How does a binder grip a surface where aromatic rings and aliphatic side chains lie among carboxylates and amides? Covering the nonpolar groups is generally favorable, but any polar group covered with them gives up its water. That is the problem posed by a site of loops and helices on a transglycosylase SLT domain-containing protein from Actinomycetes, and our binder is a nanobody. All the structures and binding effects described here are computed predictions rather than measurements.

Target sequence: MGWVYPPLLLKGLAFLVVPPDQMAAFTAIISRESSWNVFAVNPSSGAYGLAQALPAEKMSAEGVDWFFNPLTQLRWAYKYMNKRYGSPNAAWDFWQQHHWY

Starting nanobody: EVQLVESGGGLVQPGGSLRLSCAASGRISGVNNSAWYRQAPGKGRELVAGITESDGTYYADSVKGRFTISRDNAKNTLYLQMNSLRPEDTAVYYCAALYIDSNYVSNLLGPFKIYWGQGTLVTVSS

This is the structural model for those sequences.
Amino acid sequence: MGWVYPPLLLKGLAFLVVPPDQMAAFTAIISRESSWNVFAVNPSSGAYGLAQALPAEKMSAEGVDWFFNPLTQLRWAYKYMNKRYGSPNAAWDFWQQHHWY
Amino acid sequence: EVQLVESGGGLVQPGGSLRLSCAASGRISGVNNSAWYRQAPGKGRELVAGITESDGTYYADSVKGRFTISRDNAKNTLYLQMNSLRPEDTAVYYCAALYIDSNYVSNLLGPFKIYWGQGTLVTVSS
Repeated sequence: MGWVYPPLLLKGLAFLVVPPDQMAAFTAIISRESSWNVFAVNPSSGAYGLAQALPAEKMSAEGVDWFFNPLTQLRWAYKYMNKRYGSPNAAWDFWQQHHWY
Repeated sequence: EVQLVESGGGLVQPGGSLRLSCAASGRISGVNNSAWYRQAPGKGRELVAGITESDGTYYADSVKGRFTISRDNAKNTLYLQMNSLRPEDTAVYYCAALYIDSNYVSNLLGPFKIYWGQGTLVTVSS
């Protein structure tokens, strides 16, 4: 297993980033995308990390340490969901219909 | 504490090859997720290649097919084989790795710390 960080710790970090009313949707997406593996790599597409960013280097907007740092990945994921869908709740609605986001 | 020391940098002509090494020493424990970064003059530091404890690899698009990251866990050494070098590959190359911090204090990453080497200069020029 590639888990360095237990999911409970990672969900705690997410709580520092994501408003309470968005947490259920946010955590649902992360669970489906990576099973909370900070280091998850999709070998076919190159999608990386908690939110399966593609291309992964987009996460560098939140910090150079995105390869290692789950907080950087989580900040990026939250901002991405807001920018693309308006909110994590909206992103989760989209995911349930399409099984991607 | 862990110390990372890079070596293998130097001056090379376009099209040439170099192999960088990063030796880890000190109190080595925990996971061995590791990466190579580079910083060109006047630019920010960027990830070049990464390798996870389960041997998953990541490469920046600019180096795919030309660079290969690898490691030898018995020697606690990380490698970057750089082929088909271009002038835009000129940078200081840093290794980074995630290890348990023996002097752990409360932090958001738990007991783990990202360690950085001092860098090794690679110059690709005719």

Numbering runs sequentially along each chain, not by an antibody scheme. In the starting model, the binder's Asn33, Ala35, Tyr37, Ala96, Leu98 and Ile114 gather around target Phe68, while its framework also meets target Val64, Trp66 and Phe67. Each mutant is made from the current lead and compared with it, beginning with this design.

## Mutant 1: Leu108Phe

Problem: Leu108, in the binder's CDR3, only grazes target Leu9, Leu13 and Leu71. What happens with the larger phenylalanine?

Solution: The mutant is a poorer predicted binder, so leucine stays. The ring does rest against target Leu9, and the contacts leave the decline unexplained.

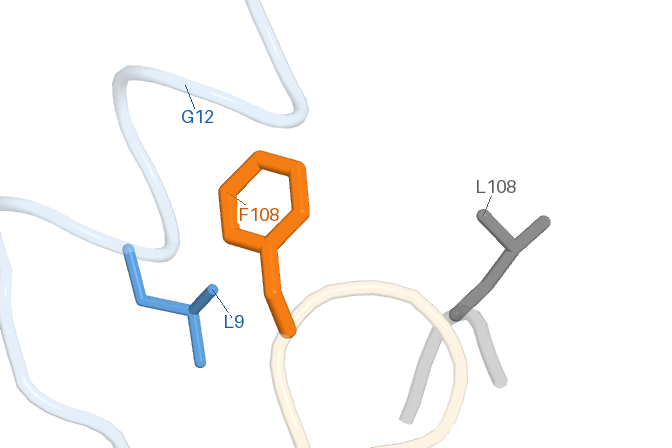
Leu108Phe beside target Leu9 and Gly12, with the old side chain in gray, the new one in orange and target residues in blue. The close-ups each come from a single predicted structure, whose polar contacts are dashed; the description keeps to bonds found in a majority of the models.

## Mutant 2: Ser34Met

Problem: Ser34, in CDR1, lies at the very edge of contact with target Phe67 and Phe68. How does a long, nonpolar methionine fare here?

Solution: Ser34Met is a poorer predicted binder and is set aside. Methionine engages the rings no more than serine does. Elsewhere, binder Tyr104 and Leu108 reach target Leu9 while binder Leu109 leaves target Pro70, so the cost may be indirect.

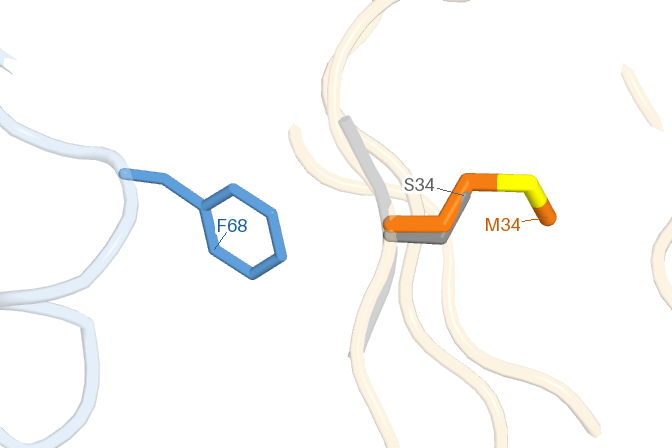
Ser34Met with target Phe68.

## Mutant 3: Val31Ile

Problem: Val31 of CDR1 has no lasting contact with the target. Does the extra carbon of isoleucine matter?

Solution: Predicted binding is about the same, and valine remains. Isoleucine finds no steady partner either, which probably explains the indifference despite some reshuffling of other contacts.

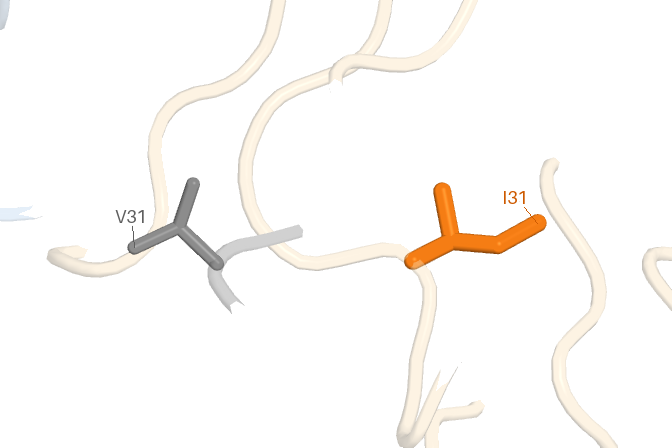
Val31Ile, with no target residue near enough to be drawn.

## Mutant 4: Ile114Thr

Problem: Ile114, in CDR3, lies against target Phe68. What follows from replacing it with threonine, which is similarly branched but smaller and carries a hydroxyl?

Solution: This is a better predicted binder, and it becomes the current lead. Thr114 still meets Phe68, now also rests on target Asp65, and hydrogen-bonds to both Asp65 and target Asn69. It likely suits this boundary by serving the ring and its polar neighbors together. The pose also shifts, so other changes may contribute: binder Asn33, for example, leaves target Phe39 and gains a hydrogen bond to target Tyr5.

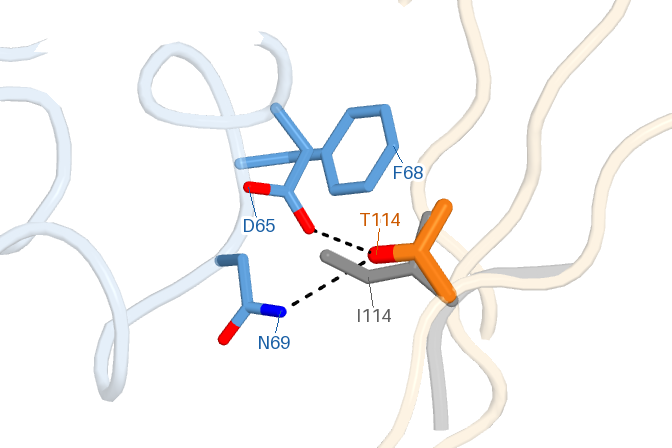
Ile114Thr among target Asp65, Phe68 and Asn69.

## Mutant 5: Ser34Met with Thr114

Problem: In the shifted pose, binder Ser34 still only brushes target Phe67 and Phe68. What does methionine do in this setting?

Solution: Again the mutant is a poorer predicted binder, and serine stays. Met34 hardly meets the rings. Binder Val31 loses the contact it now has with target Trp3, and binder Thr114 loses its hydrogen bond to target Asn69, suggesting that the added bulk unsettles other positions.

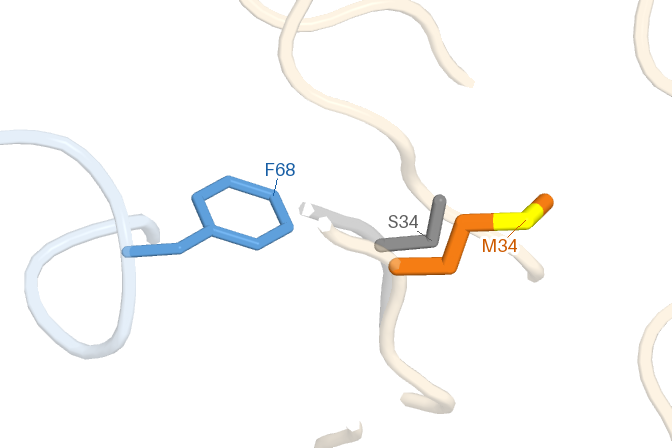
Ser34Met near target Phe68.

## Mutant 6: Ile100Thr

Problem: In the current lead, Ile100 of CDR3 rests on target Tyr5. How does an isoleucine-to-threonine replacement play out here?

Solution: The result is a poorer predicted binder, so Ile100 is kept. Threonine still touches Tyr5 but gains no hydrogen bond to the target. Unlike at position 114, it probably gives up nonpolar surface without a polar return.

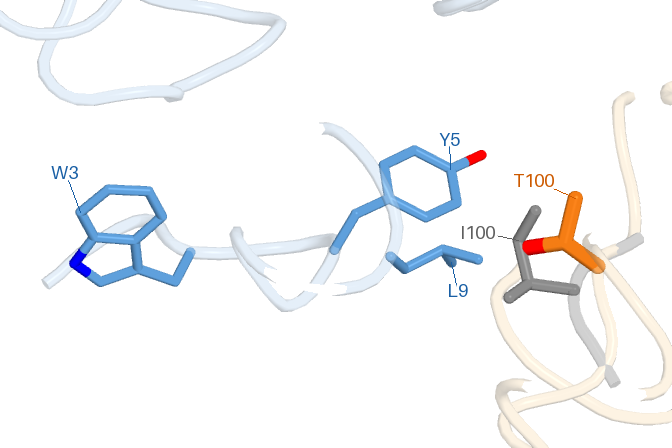
Ile100Thr with target Trp3, Tyr5 and Leu9.

## Mutant 7: Tyr104Leu

Problem: Tyr104 of CDR3 lies across Leu8 and Leu9 on a target helix. What if leucine faces these leucines?

Solution: Tyr104Leu is a much poorer predicted binder and is dropped. Leu104 holds no steady contact with the target, and binder Leu108 also comes off target Leu9. Hydrophobic character alone seems insufficient without the reach and breadth of the ring.

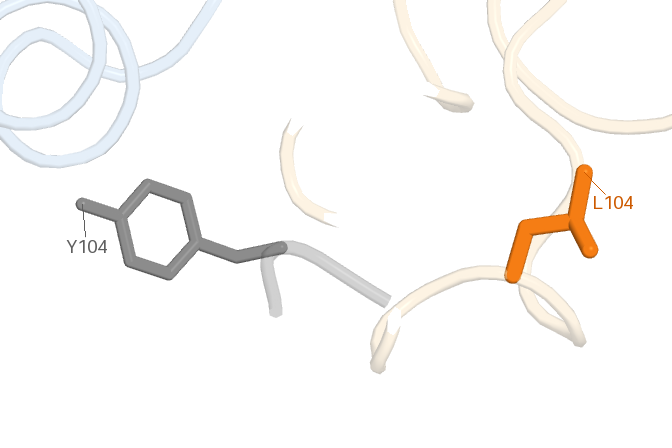
Tyr104Leu, with no target residue close enough to appear.

## Mutant 8: Tyr58Arg

Problem: Tyr58, in CDR2, sits against target Phe67. What comes of exchanging its ring for a long, positively charged arginine?

Solution: We get a better predicted binder, and the current lead now carries Arg58 along with Thr114. Arginine keeps Phe67 and adds target Tyr48 and Trp66. Its flexible chain and flat guanidinium group plausibly suit this aromatic cluster, perhaps through cation–π attraction. Target Glu57 is nearby, but this model shows no salt bridge to it.

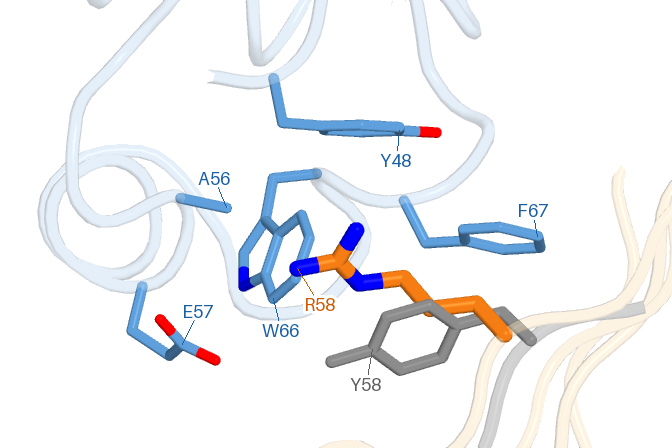
Tyr58Arg among target Tyr48, Ala56, Glu57, Trp66 and Phe67.

## Mutant 9: Gly50Tyr

Problem: Gly50 of CDR2 makes only glancing contact with target Phe67. What is the effect of placing a tyrosine here?

Solution: This mutant is a far poorer predicted binder, so glycine stays. The complex cannot be modelled reliably, leaving no new contacts to interpret. One possibility is that Phe67 needs the space glycine leaves open.

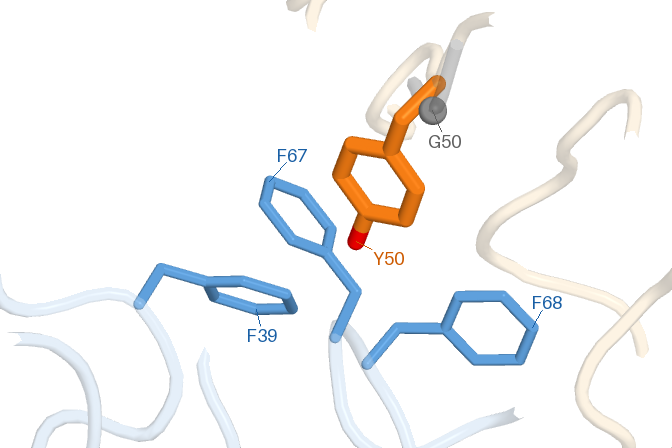
Gly50Tyr with target Phe39, Phe67 and Phe68.

## Mutant 10: Ser34Met with Arg58 and Thr114

Problem: With Arg58 in place, binder Ser34 still just skims target Phe67 and Phe68. How does methionine compare now?

Solution: Once more it gives a poorer predicted binder and is not kept. Its own contact remains marginal, and again binder Val31 leaves target Trp3 and binder Thr114 loses its bond to target Asn69. The same outcome in three backgrounds suggests an indirect cost that travels with the methionine.

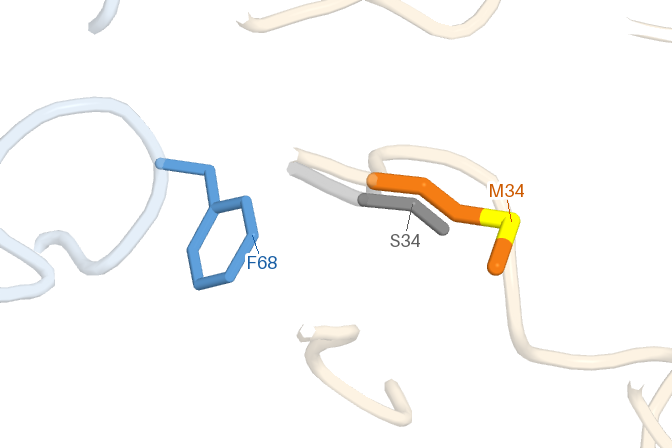
Ser34Met alongside target Phe68.

## Mutant 11: Thr114Ile

Problem: Binder Thr114 hydrogen-bonds to target Asp65 and Asn69 and lies against Asp65 and Phe68. What happens if the original isoleucine returns, now alongside Arg58?

Solution: The reversion is a much poorer predicted binder, and threonine is retained. Ile114 touches only Phe68, the pose shifts, and binder Asn33 loses its hydrogen bond to target Tyr5. This supports the inference that the hydroxyl helps set how the nanobody sits.

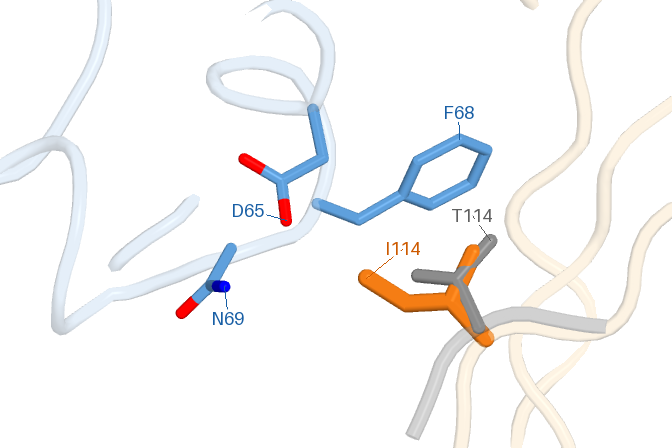
Thr114Ile with target Asp65, Phe68 and Asn69.

## Mutant 12: Thr52Trp

Problem: Thr52 of CDR2 contacts target Phe39. How does tryptophan do opposite this aromatic partner?

Solution: It makes a far poorer predicted binder, so Thr52 stays. Trp52 reaches target Phe67 as well as Phe39, but binder Ile100 loses target Trp3, and binder Tyr104 loses target Leu8 and Leu9. Other CDR3 contacts form, yet accommodating the indole apparently costs more than they return.

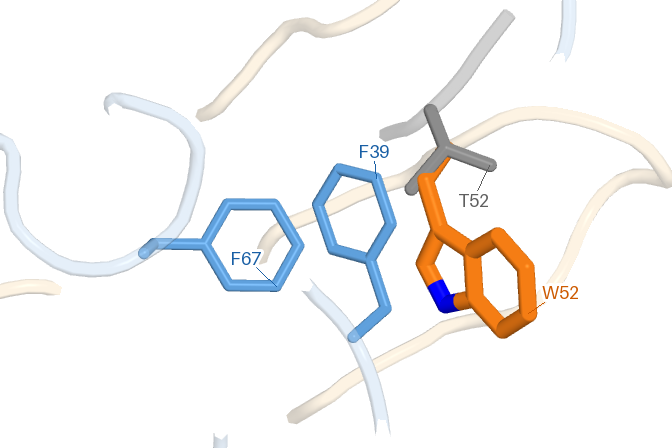
Thr52Trp beside target Phe39 and Phe67.

## Mutant 13: Phe112Leu

Problem: Phe112 of CDR3 nestles against target Leu13, Pro70 and Leu71. What changes when leucine replaces it?

Solution: The mutant is a comparable predicted binder, and the current lead keeps phenylalanine. Leu112 holds Leu13 and Pro70, though not Leu71, so nonpolar bulk may matter more here than aromaticity. Binder Thr114 also loses its bond to target Asn69, a caution against blaming that loss alone for the Ser34Met results.

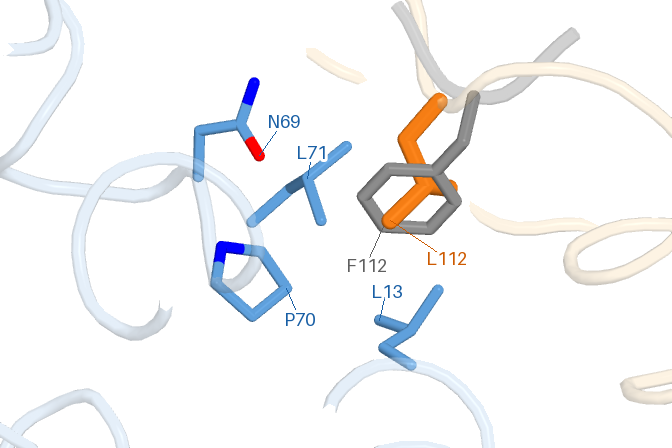
Phe112Leu with target Leu13, Asn69, Pro70 and Leu71.

## Mutant 14: Gly50Arg

Problem: Binder Gly50 scarcely meets target Phe67, a ring that binder Arg58 lies against. What does an arginine do at position 50?

Solution: Gly50Arg is a much poorer predicted binder and is discarded. No dependable pose emerges. Since tyrosine and arginine differ in chemistry but are both large, lack of room is the likeliest explanation.

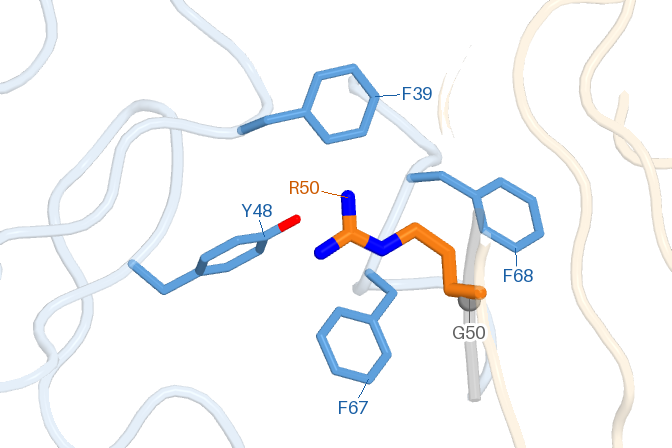
Gly50Arg with target Phe39, Tyr48, Phe67 and Phe68.

## Mutant 15: Thr114Asn

Problem: Binder Thr114 touches target Phe68 while hydrogen-bonding to target Asp65 and Asn69. How does asparagine, another hydrogen-bonding residue, compare?

Solution: The mutant is a far poorer predicted binder, so threonine stays. Asn114 bonds to Asp65 but loses the Asn69 bond and the snug fit against Asp65 and Phe68. A new salt bridge from binder Arg58 to target Glu57 does not compensate. Isoleucine offers packing and asparagine offers polarity, and this position appears to need both.

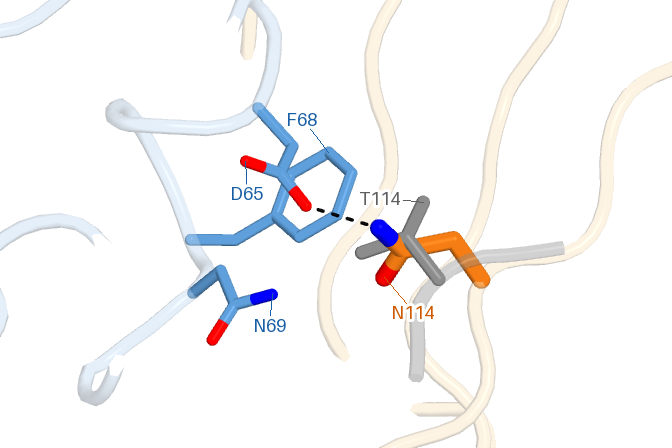
Thr114Asn beside target Asp65, Phe68 and Asn69.

## Mutant 16: Leu98Tyr

Problem: Leu98 of CDR3 leans on target Phe68 and Asn69. What results from the longer, aromatic tyrosine?

Solution: A much poorer predicted binder results, and leucine remains. Tyr98 keeps both partners and adds target Tyr5 and Pro70. However, binder Val31, Ala35 and Tyr104 lose target Trp3, Phe68 and Leu8, respectively. The ring probably makes its own contacts at the expense of the wider fit.

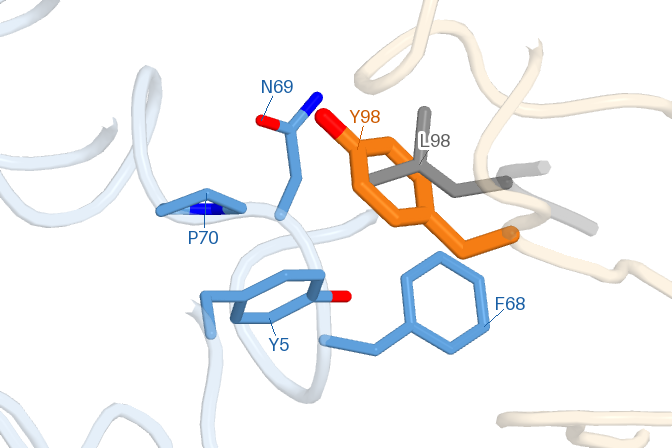
Leu98Tyr among target Tyr5, Phe68, Asn69 and Pro70.

## Mutant 17: Ala96Phe

Problem: Ala96 of CDR3 touches target Phe68. What happens when its methyl group grows into a phenylalanine side chain?

Solution: Ala96Phe is a far poorer predicted binder, and alanine is kept. The model gives no trustworthy placement of the nanobody. The new ring may compete for the space that Phe68 occupies.

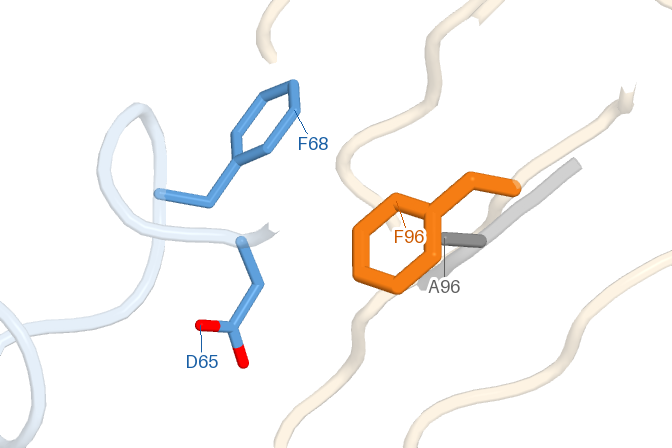
Ala96Phe with target Asp65 and Phe68.

## What the predictions favor

The best design overall is mutant 8, which carries Tyr58Arg and Ile114Thr. It is a far better predicted binder than the starting nanobody, and its interface is modelled with confidence.

Final sequence: EVQLVESGGGLVQPGGSLRLSCAASGRISGVNNSAWYRQAPGKGRELVAGITESDGTRYADSVKGRFTISRDNAKNTLYLQMNSLRPEDTAVYYCAALYIDSNYVSNLLGPFKTYWGQGTLVTVSS

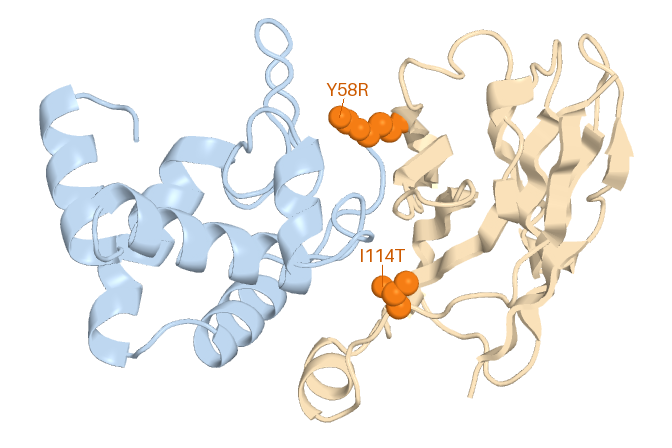
The final complex, with the target in pale blue, the binder in pale orange and the side chains from Tyr58Arg and Ile114Thr as orange spheres.

The predictions favor a binder that surrounds target Phe68 with small or moderate side chains: Asn33, Ala35, Ala96, Leu98 and Thr114. At binder position 114 they prefer threonine, which can both touch that ring and hydrogen-bond to target Asp65 and Asn69. At position 58 they prefer arginine against target Tyr48, Trp66 and Phe67. Framework residues Tyr37, Arg45, Leu47 and Trp116 together cover target Val64, Trp66 and Phe67, though no mutant tests them.

Along CDR3, the favored residues are a nonpolar Ile100 against target Trp3 and Tyr5, an aromatic Tyr104 across target Leu8 and Leu9, leucine over phenylalanine at 108, and either of those two at 112.

The predictions argue against large side chains in place of binder Gly50, Thr52 and Ala96, tyrosine at 98 and methionine at 34. On this target, a bigger residue can touch more and still be a poorer predicted binder, so each replacement is best judged by what happens across the whole interface.